Engineer: The target is a Nudix hydrolase domain-containing protein from Pseudomonadota: MSFKRPESALVVIYDHHRRVLLLQRLDDADFWQSVTGTMEGQETPYQTALREVKEETGIDILHEGYTLKDELKINHYPIRSAWRYRYAPEVTHNKEHVFSLEVPSEQLIRLTEHSAYLWLPAEQAVAKVWSDTNRQAILQLSQNW

The starting minibinder has 63 residues: DDDDDDVVEVDISDPAWFQENFPGYKLQAPGDDLADAILYLRSTDGDQYKVRNGSNKLYKVKQ

Co-folded model of the target and the binder:
């Protein structure tokens, strides 16, 4: 029996027109998000970000020659009570590493775990994302756009 | 010519039809902020389509 790692990666994906990719959760149509996922095994945050982008969007960052940028920011947030059983008893918070990825306009997205996606200008994406930490990552990234 | 095979006429206002073909996507009252957005959808068969908000035509995205 293995506990879930209390560390994840968040990847804000945007295109050359400064539009942000949001993915709609299959189980909740109101829940729009950037790519995110838990670190597995002995992964670094960077390795997790590469894997999750590939799994959720089909983009093979290294094969395409794109640059996955570490934003050098970490979100800390409490793990919801309903999900605490997945973690060791002493674990109370998740540590989320923030990355960004610029892709060409018209980048093909291949959905696997999500029902839909949109490319939105940053202001609209900030308004649409479900989670506060995702919203802040987009806002901080887009301040220089 | 070959592009004609990629168009699917739909009634995006018919929730029952839409739910059957796109069960992971649930229509909400469209926000005015999304009026010009292009929505990309995944069907139950794994195919992907695009639709401009307010349109009744789905275009299949290449496999």
């Amino acid at each position: 029996m293995s506990f879930k790692r209390p560390e994840s990666a968040l990847v804000v994906i945007y295109d050359h027109h400064r539009r942000v990719l949001l993915l709609q959760r299959l189980d909740d149509a109101d829940f729009w998000q950037s790519v995110t996922g838990t670190m597995e095994g002995q992964e670094t945050p960077y390795q997790t970000a590469l894997r999750e982008v590939k799994e959720e969007t089909g983009i093979d960052i290294l094969h395409e020659g794109y640059t996955l940028k570490d934003e050098l920011k970490i979100n800390h947030y409490p793990i919801r009570s309903a999900w605490r059983y997945r973690y060791a008893p002493e674990v109370t918070h998740n540590k989320e590493h923030v990355f960004s990825l610029e892709v060409p306009s018209e980048q093909l997205i291949r959905l696997t775990e999500h029902s839909a996606y949109l490319w939105l200008p940053a202001e609209q994406a900030v308004a649409k994302v479900w989670s506060d930490t995702n919203r802040q990552a987009i806002l901080q990234l887009s301040q220089n756009w | 010519d070959d592009d004609d095979d990629d168009v699917v006429e739909v009634d995006i206002s018919d929730p029952a039809w839409f739910q059957e073909n796109f069960p992971g996507y649930k229509l909400q009252a469209p926000g005015d902020d999304l009026a010009d957005a292009i929505l990309y959808l995944r069907s139950t068969d794994g195919d992907q389509y695009k639709v401009r908000n307010g349109s009744n035509k789905l275009y299949k995205v290449k496999q």

Where does it sit?

Analyst: Every structure and outcome here is a prediction, and none rests on a binding measurement. The binder's second strand pairs with a target strand, Tyr40 and Arg42 making backbone hydrogen bonds to target Tyr117 and Ser115. Around that pairing lie the target's Leu111 loop, Leu118, Leu120 and a helix bearing Gln124.

Engineer: What happens with the binder mutations D33S, L34I, L39F and Q48K?

Analyst: Predicted affinity falls sharply. Originally, Asp33 makes a backbone hydrogen bond to target Gln124, Leu34 and Leu39 rest on target Leu120 and Leu118, and Gln48 bonds to the backbone of target Ile109 and Leu111. The variant cannot be placed reliably, so the start remains the parent sequence.

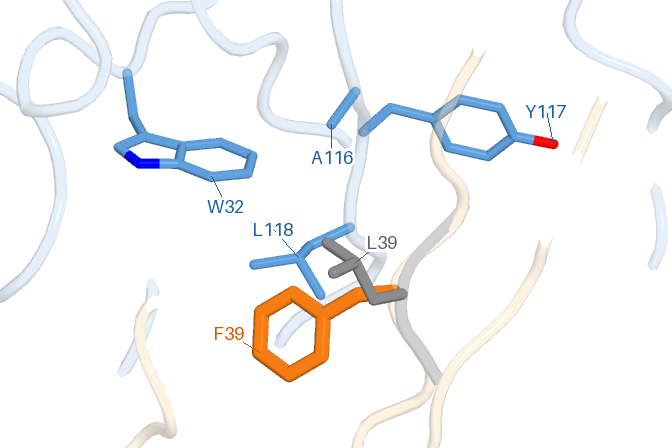
L39F overlaid on the parent pose, old side chain gray and new orange, with target Trp32 and Leu118 in blue. The close-ups each come from a single predicted structure, whose polar contacts are dashed; some don't hold up in repeat predictions, and the text doesn't count them.

Engineer: And I38L in a loop, with Q48M on the third strand?

Analyst: This is expected to be a much weaker binder. Ile38 only grazes the target, whereas Gln48 makes hydrogen bonds that methionine cannot reproduce. Losing that amide is a plausible cause, though no dependable pose confirms it.

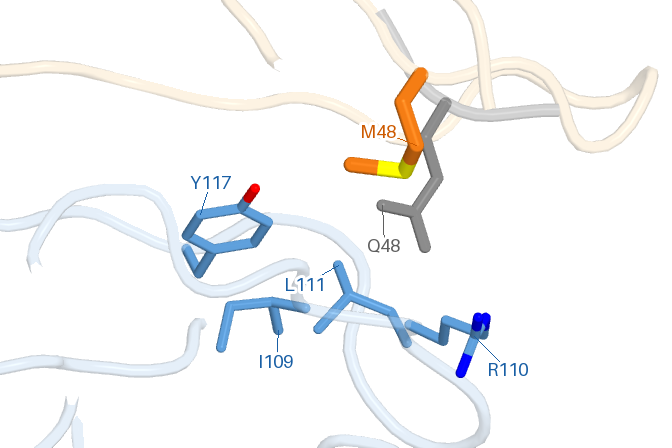
Q48M beside target Ile109 and Leu111.

Engineer: How about D33I, L41M, R42S and Q48L?

Analyst: The set is predicted to be damaging. Arg42 and Gln48 both lie against target Leu111; serine offers less packing surface, and leucine's side chain cannot hydrogen-bond. Either might matter, but the new contacts are uncertain.

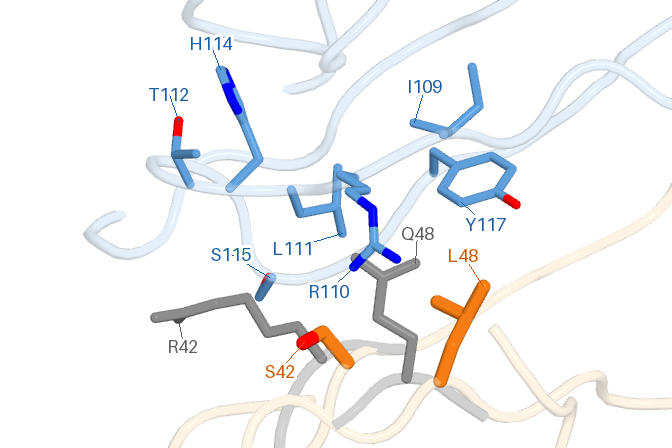
R42S and Q48L near target Leu111 and Ser115.

Engineer: What do Y40A and V61R do?

Analyst: They are expected to hurt badly. Tyr40 packs against target Tyr117, while loop residue Val61 merely brushes target Leu108. Alanine could keep the backbone pairing, so the missing ring is the likelier problem, although the variant's placement is unresolved.

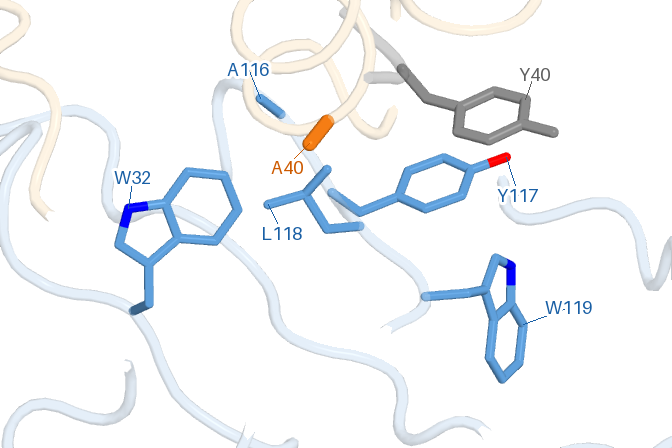
Y40A overlaid on the parent pose, near target Tyr117.

Engineer: What about Y25V, D33I, A37Q and L41M?

Analyst: Predicted affinity rises greatly, and this becomes the parent sequence. In the binder's loops, Val25 settles against target Ser115 and Ala116, which tyrosine hardly touched. Ile33 trades the backbone bond to target Gln124 for hydrophobic packing on target Leu118. Gln37, longer than alanine and polar, hydrogen-bonds to target Gln124, while position 41 stays marginal.

Elsewhere, binder Gln28 gains a hydrogen bond to target Lys128, and Leu34 leaves target Leu120. Better-fitting loops may explain the gain, but no single mutation can take the credit.

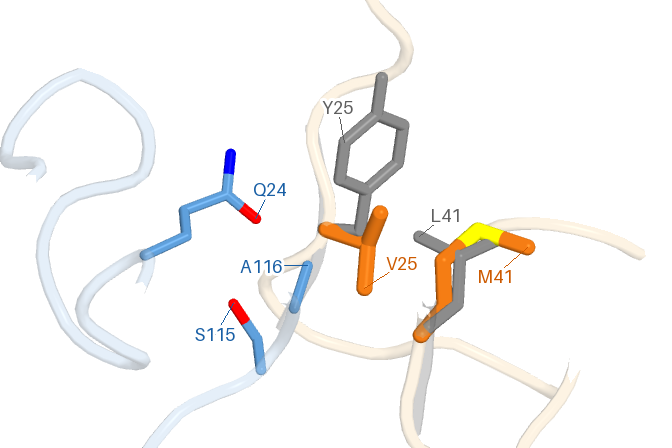
Y25V and L41M with target Gln24, Ser115 and Ala116.

Engineer: From there, what comes of D32Y, Q37T, L39F and Y40W?

Analyst: A much weaker binder is expected, with no trustworthy pose. Threonine may be too short to keep Gln37's bond. Larger rings could also crowd the strand, where Leu39 meets target Trp32, Ala116 and Leu118, and Tyr40 meets target Tyr117.

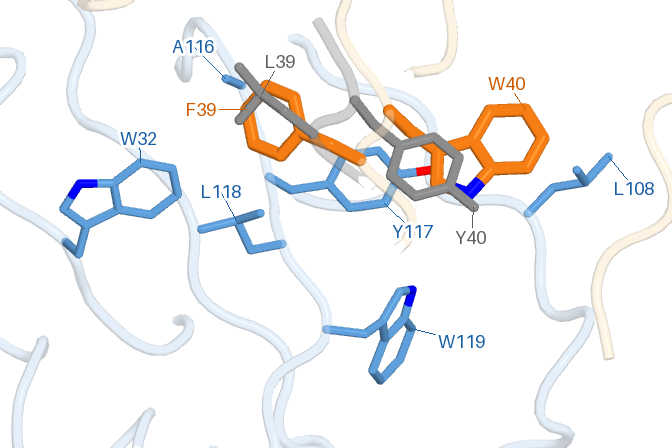
Y40W and L39F overlaid on the parent pose, by target Trp32, Tyr117 and Leu118.

Engineer: And the loop mutations P23K, G24N, L34M and I38E?

Analyst: Predicted affinity falls steeply. Gly24's backbone bond to target Ser115 gives way to Asn24 bonding and packing with target Leu26; the other three positions keep similar contacts. Arg42 gains a bond to target Leu111, but Val25 loses target Ala116. Replacing flexible glycine may reshape the loop unfavorably.

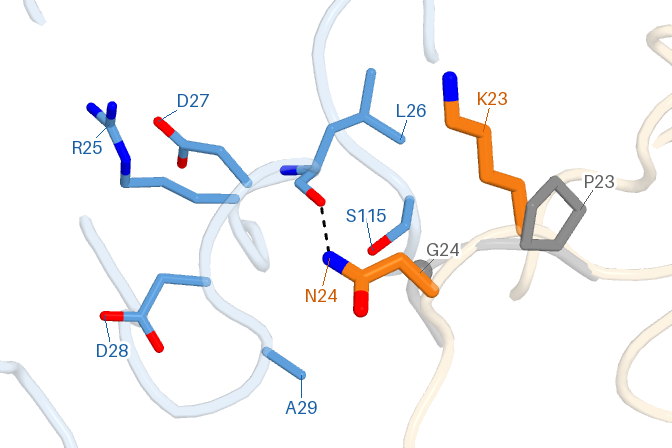
G24N and P23K near target Leu26 and Ser115.

Engineer: How does a round with K26M, R42L, Q48R and Q63W go?

Analyst: It is predicted to be severely damaging. Methionine cannot keep Lys26's salt bridge to target Asp30, and both side chains packed against target Leu111 change. Gln63 has no stable contact to lose. Without a credible pose, the cause stays open.

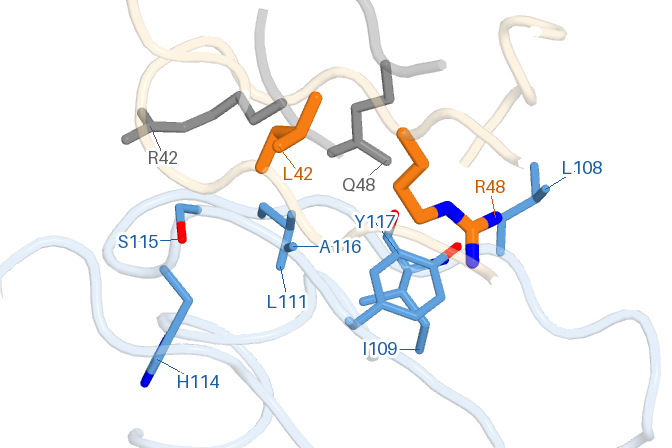
R42L and Q48R overlaid on the parent pose, around target Leu111.

Engineer: What of I33L, L34D, Q37N and I38V?

Analyst: These are expected to hurt greatly. In the parent sequence, Ile33 contacts target Leu118, Leu34 and Gln37 engage target Gln124, and Ile38 is peripheral. Adding charge and shortening the amide might disrupt this loop, but its new position is unclear.

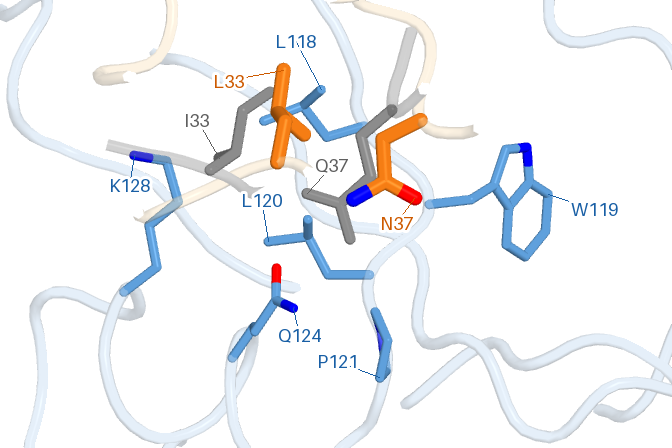
Q37N and I33L with target Leu118, Leu120 and Gln124.

Engineer: What about A29Q and P30L, in the second helix?

Analyst: The pair is predicted to be advantageous and joins the parent sequence. Neither old residue has a lasting target contact. Gln29 now hydrogen-bonds to target Gln24, while Leu30 still makes none, though removing proline may ease helix formation. The gain comes despite losing the contacts of Gly24, Val25 and Lys26 with target Ser115, Ala116 and Asp30, respectively. Either mutation could be responsible.

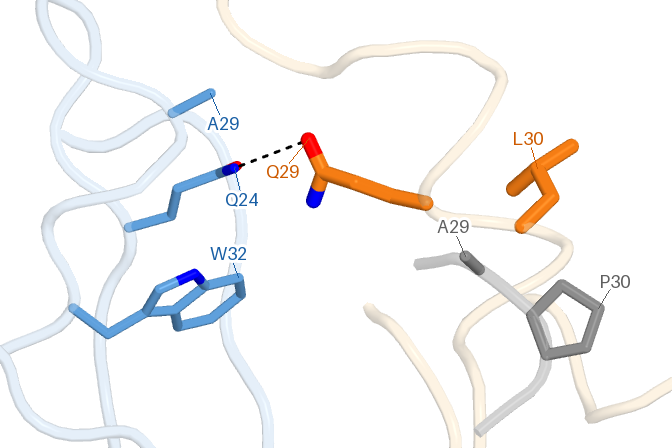
A29Q and P30L near target Gln24, with the old binder overlaid on the new pose.

Engineer: And L34G with I38T?

Analyst: Predicted affinity falls a long way, leaving no reliable pose. Leu34 only skims target Gln124, and Ile38 target Tyr117 and Leu118, so contacts explain little. These hydrophobic residues may support the binder's own loop.

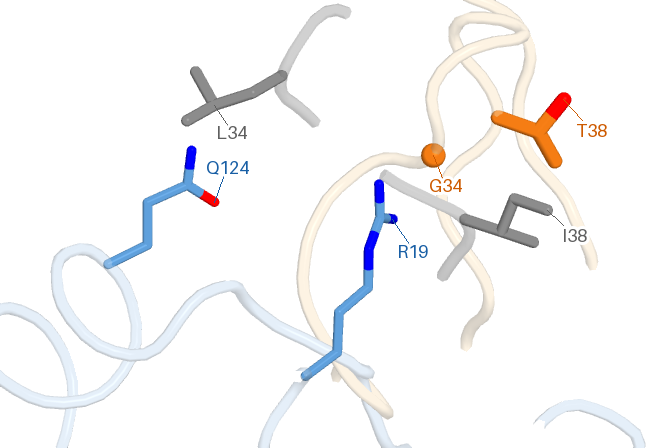
I38T and L34G overlaid on the parent pose, with target Arg19 and Gln124.

Engineer: How do V25I, Q29R, D36N and L39I fare?

Analyst: They are expected to give a far weaker binder. The isoleucines preserve packing on target Ser115 and Leu118. Arg29 exchanges the bond to target Gln24 for a salt bridge with target Asp30, Asn36 loses a faint contact with target Arg19, and Gln37 stops bonding to target Gln124. The new charge pair apparently does not compensate.

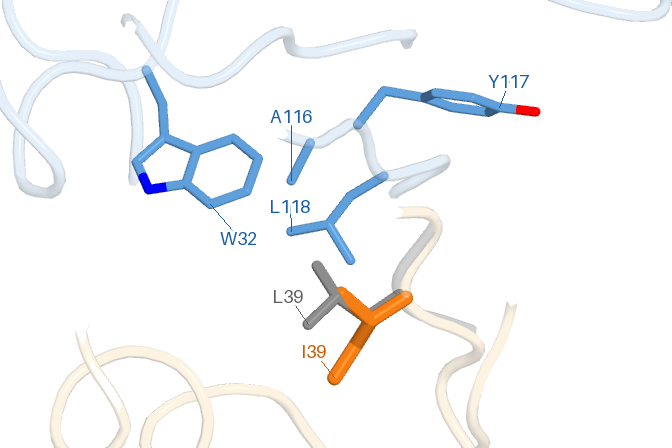
L39I beside target Trp32 and Leu118.

Engineer: What follows from D36N, L39K, R42K and K62V?

Analyst: Predicted affinity falls heavily. Asp36 and Lys62 are marginal, but Lys39 puts charge where leucine meets target Leu118. Lys42 keeps arginine's charge, yet may not reproduce its packing on target Leu111 or its bond to the backbone of target His114. These are inferences, since no pose is convincing.

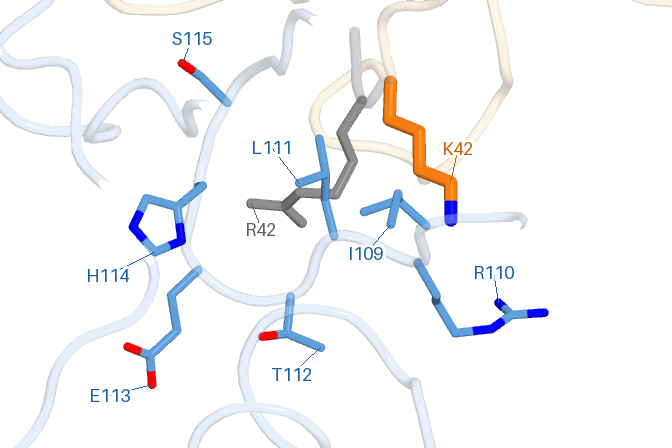
R42K overlaid on the parent pose, near target Leu111 and His114.

Engineer: And D5A with N53K?

Analyst: They are predicted to be tolerated, with essentially no change. Neither loop position holds a target contact before or after, and the parent sequence stays as it is.

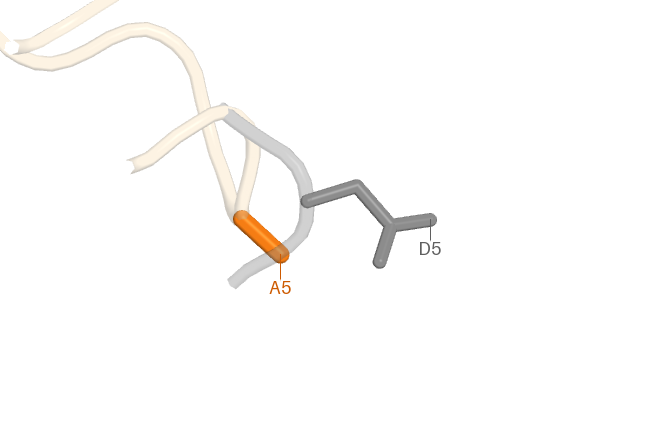
D5A, with no target residue close enough to draw.

Engineer: What about P23L, Q37K, M41R and R42F?

Analyst: This round is expected to hurt considerably. Pro23 and Met41 touch lightly, but Gln37 rests on target Leu120 and bonds to target Gln124, which lysine may not match. Phenylalanine cannot supply Arg42's side-chain hydrogen bond. Where the variant sits is uncertain.

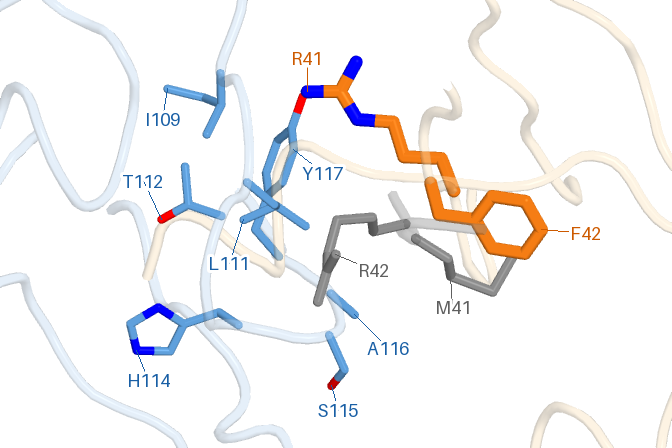
R42F and M41R overlaid on the parent pose, by target Leu111, His114 and Ser115.

Engineer: And K26E, L34V, L39F and Q48H?

Analyst: Predicted affinity falls. Glu26 still meets target Ala29, while Val34 loses a slight contact. Phe39 adds target Trp32 and Ala116 to its packing, and Gln37 reaches target Leu118. His48 keeps the bond to target Leu111 and packs against target Arg110, but loses the bond to target Ile109, a loss that may outweigh the extra packing.

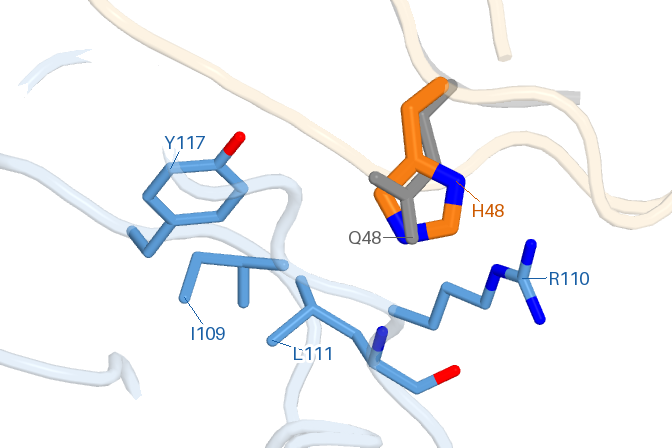
Q48H with target Ile109, Arg110 and Leu111.

Engineer: How about L34M, D36P, Q48N and Q63A?

Analyst: The combination is predicted to be highly damaging. None of the four positions retains steady contact. Three were only glancing, but Gln48 was bonded to target Ile109 and Leu111, suggesting that asparagine, one carbon shorter, cannot reach them.

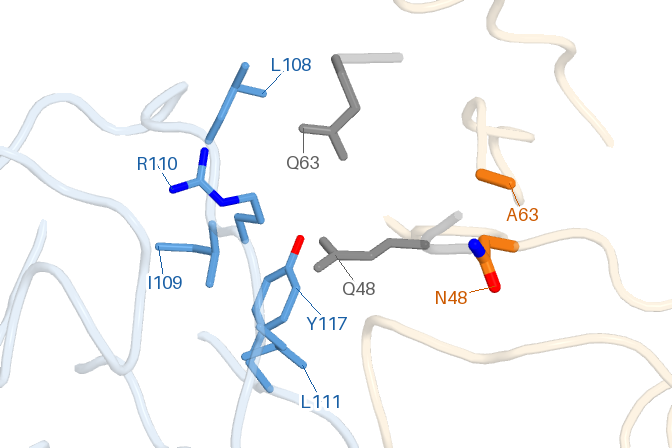
Q48N and Q63A near target Leu108, Ile109 and Leu111.

Engineer: Which design comes out best overall?

Analyst: The one carrying Y25V, A29Q, P30L, D33I, A37Q and L41M. Its interface is confidently modelled, and its predicted affinity is far above the start's: DDDDDDVVEVDISDPAWFQENFPGVKLQQLGDILADQILYMRSTDGDQYKVRNGSNKLYKVKQ

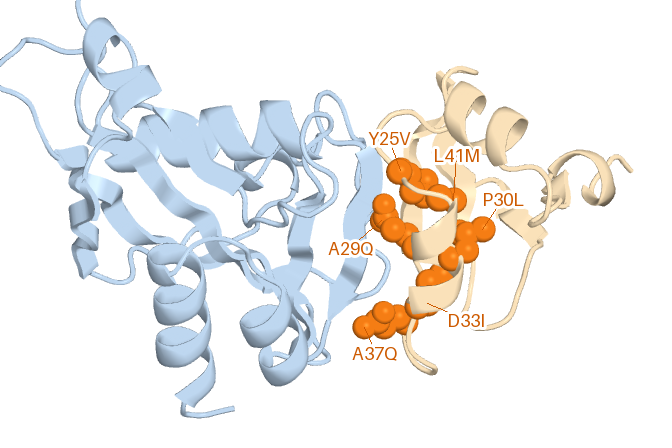
The final complex, target pale blue and binder pale orange, with side chains changed from the start as orange spheres.

Engineer: What does this target want from a binder?

Analyst: The predictions favor a paired strand with Leu39 against target Leu118, Tyr40 against target Tyr117, and Arg42 reaching target Leu111 and His114. Beside it, Gln48 supplies an amide long enough to bond to the backbone of target Ile109 and Leu111. Around this core, they favor compact Val25 on target Ser115, Lys26 on target Ala29, and glutamines at 29 and 37 for target Gln24 and Gln124.

They disfavor replacing Leu39, Tyr40, Arg42 or Gln48, even conservatively, shortening Gln37, or stripping hydrophobic side chains from binder positions 34 and 38. Because the mutations come in groups, each preference remains an inference.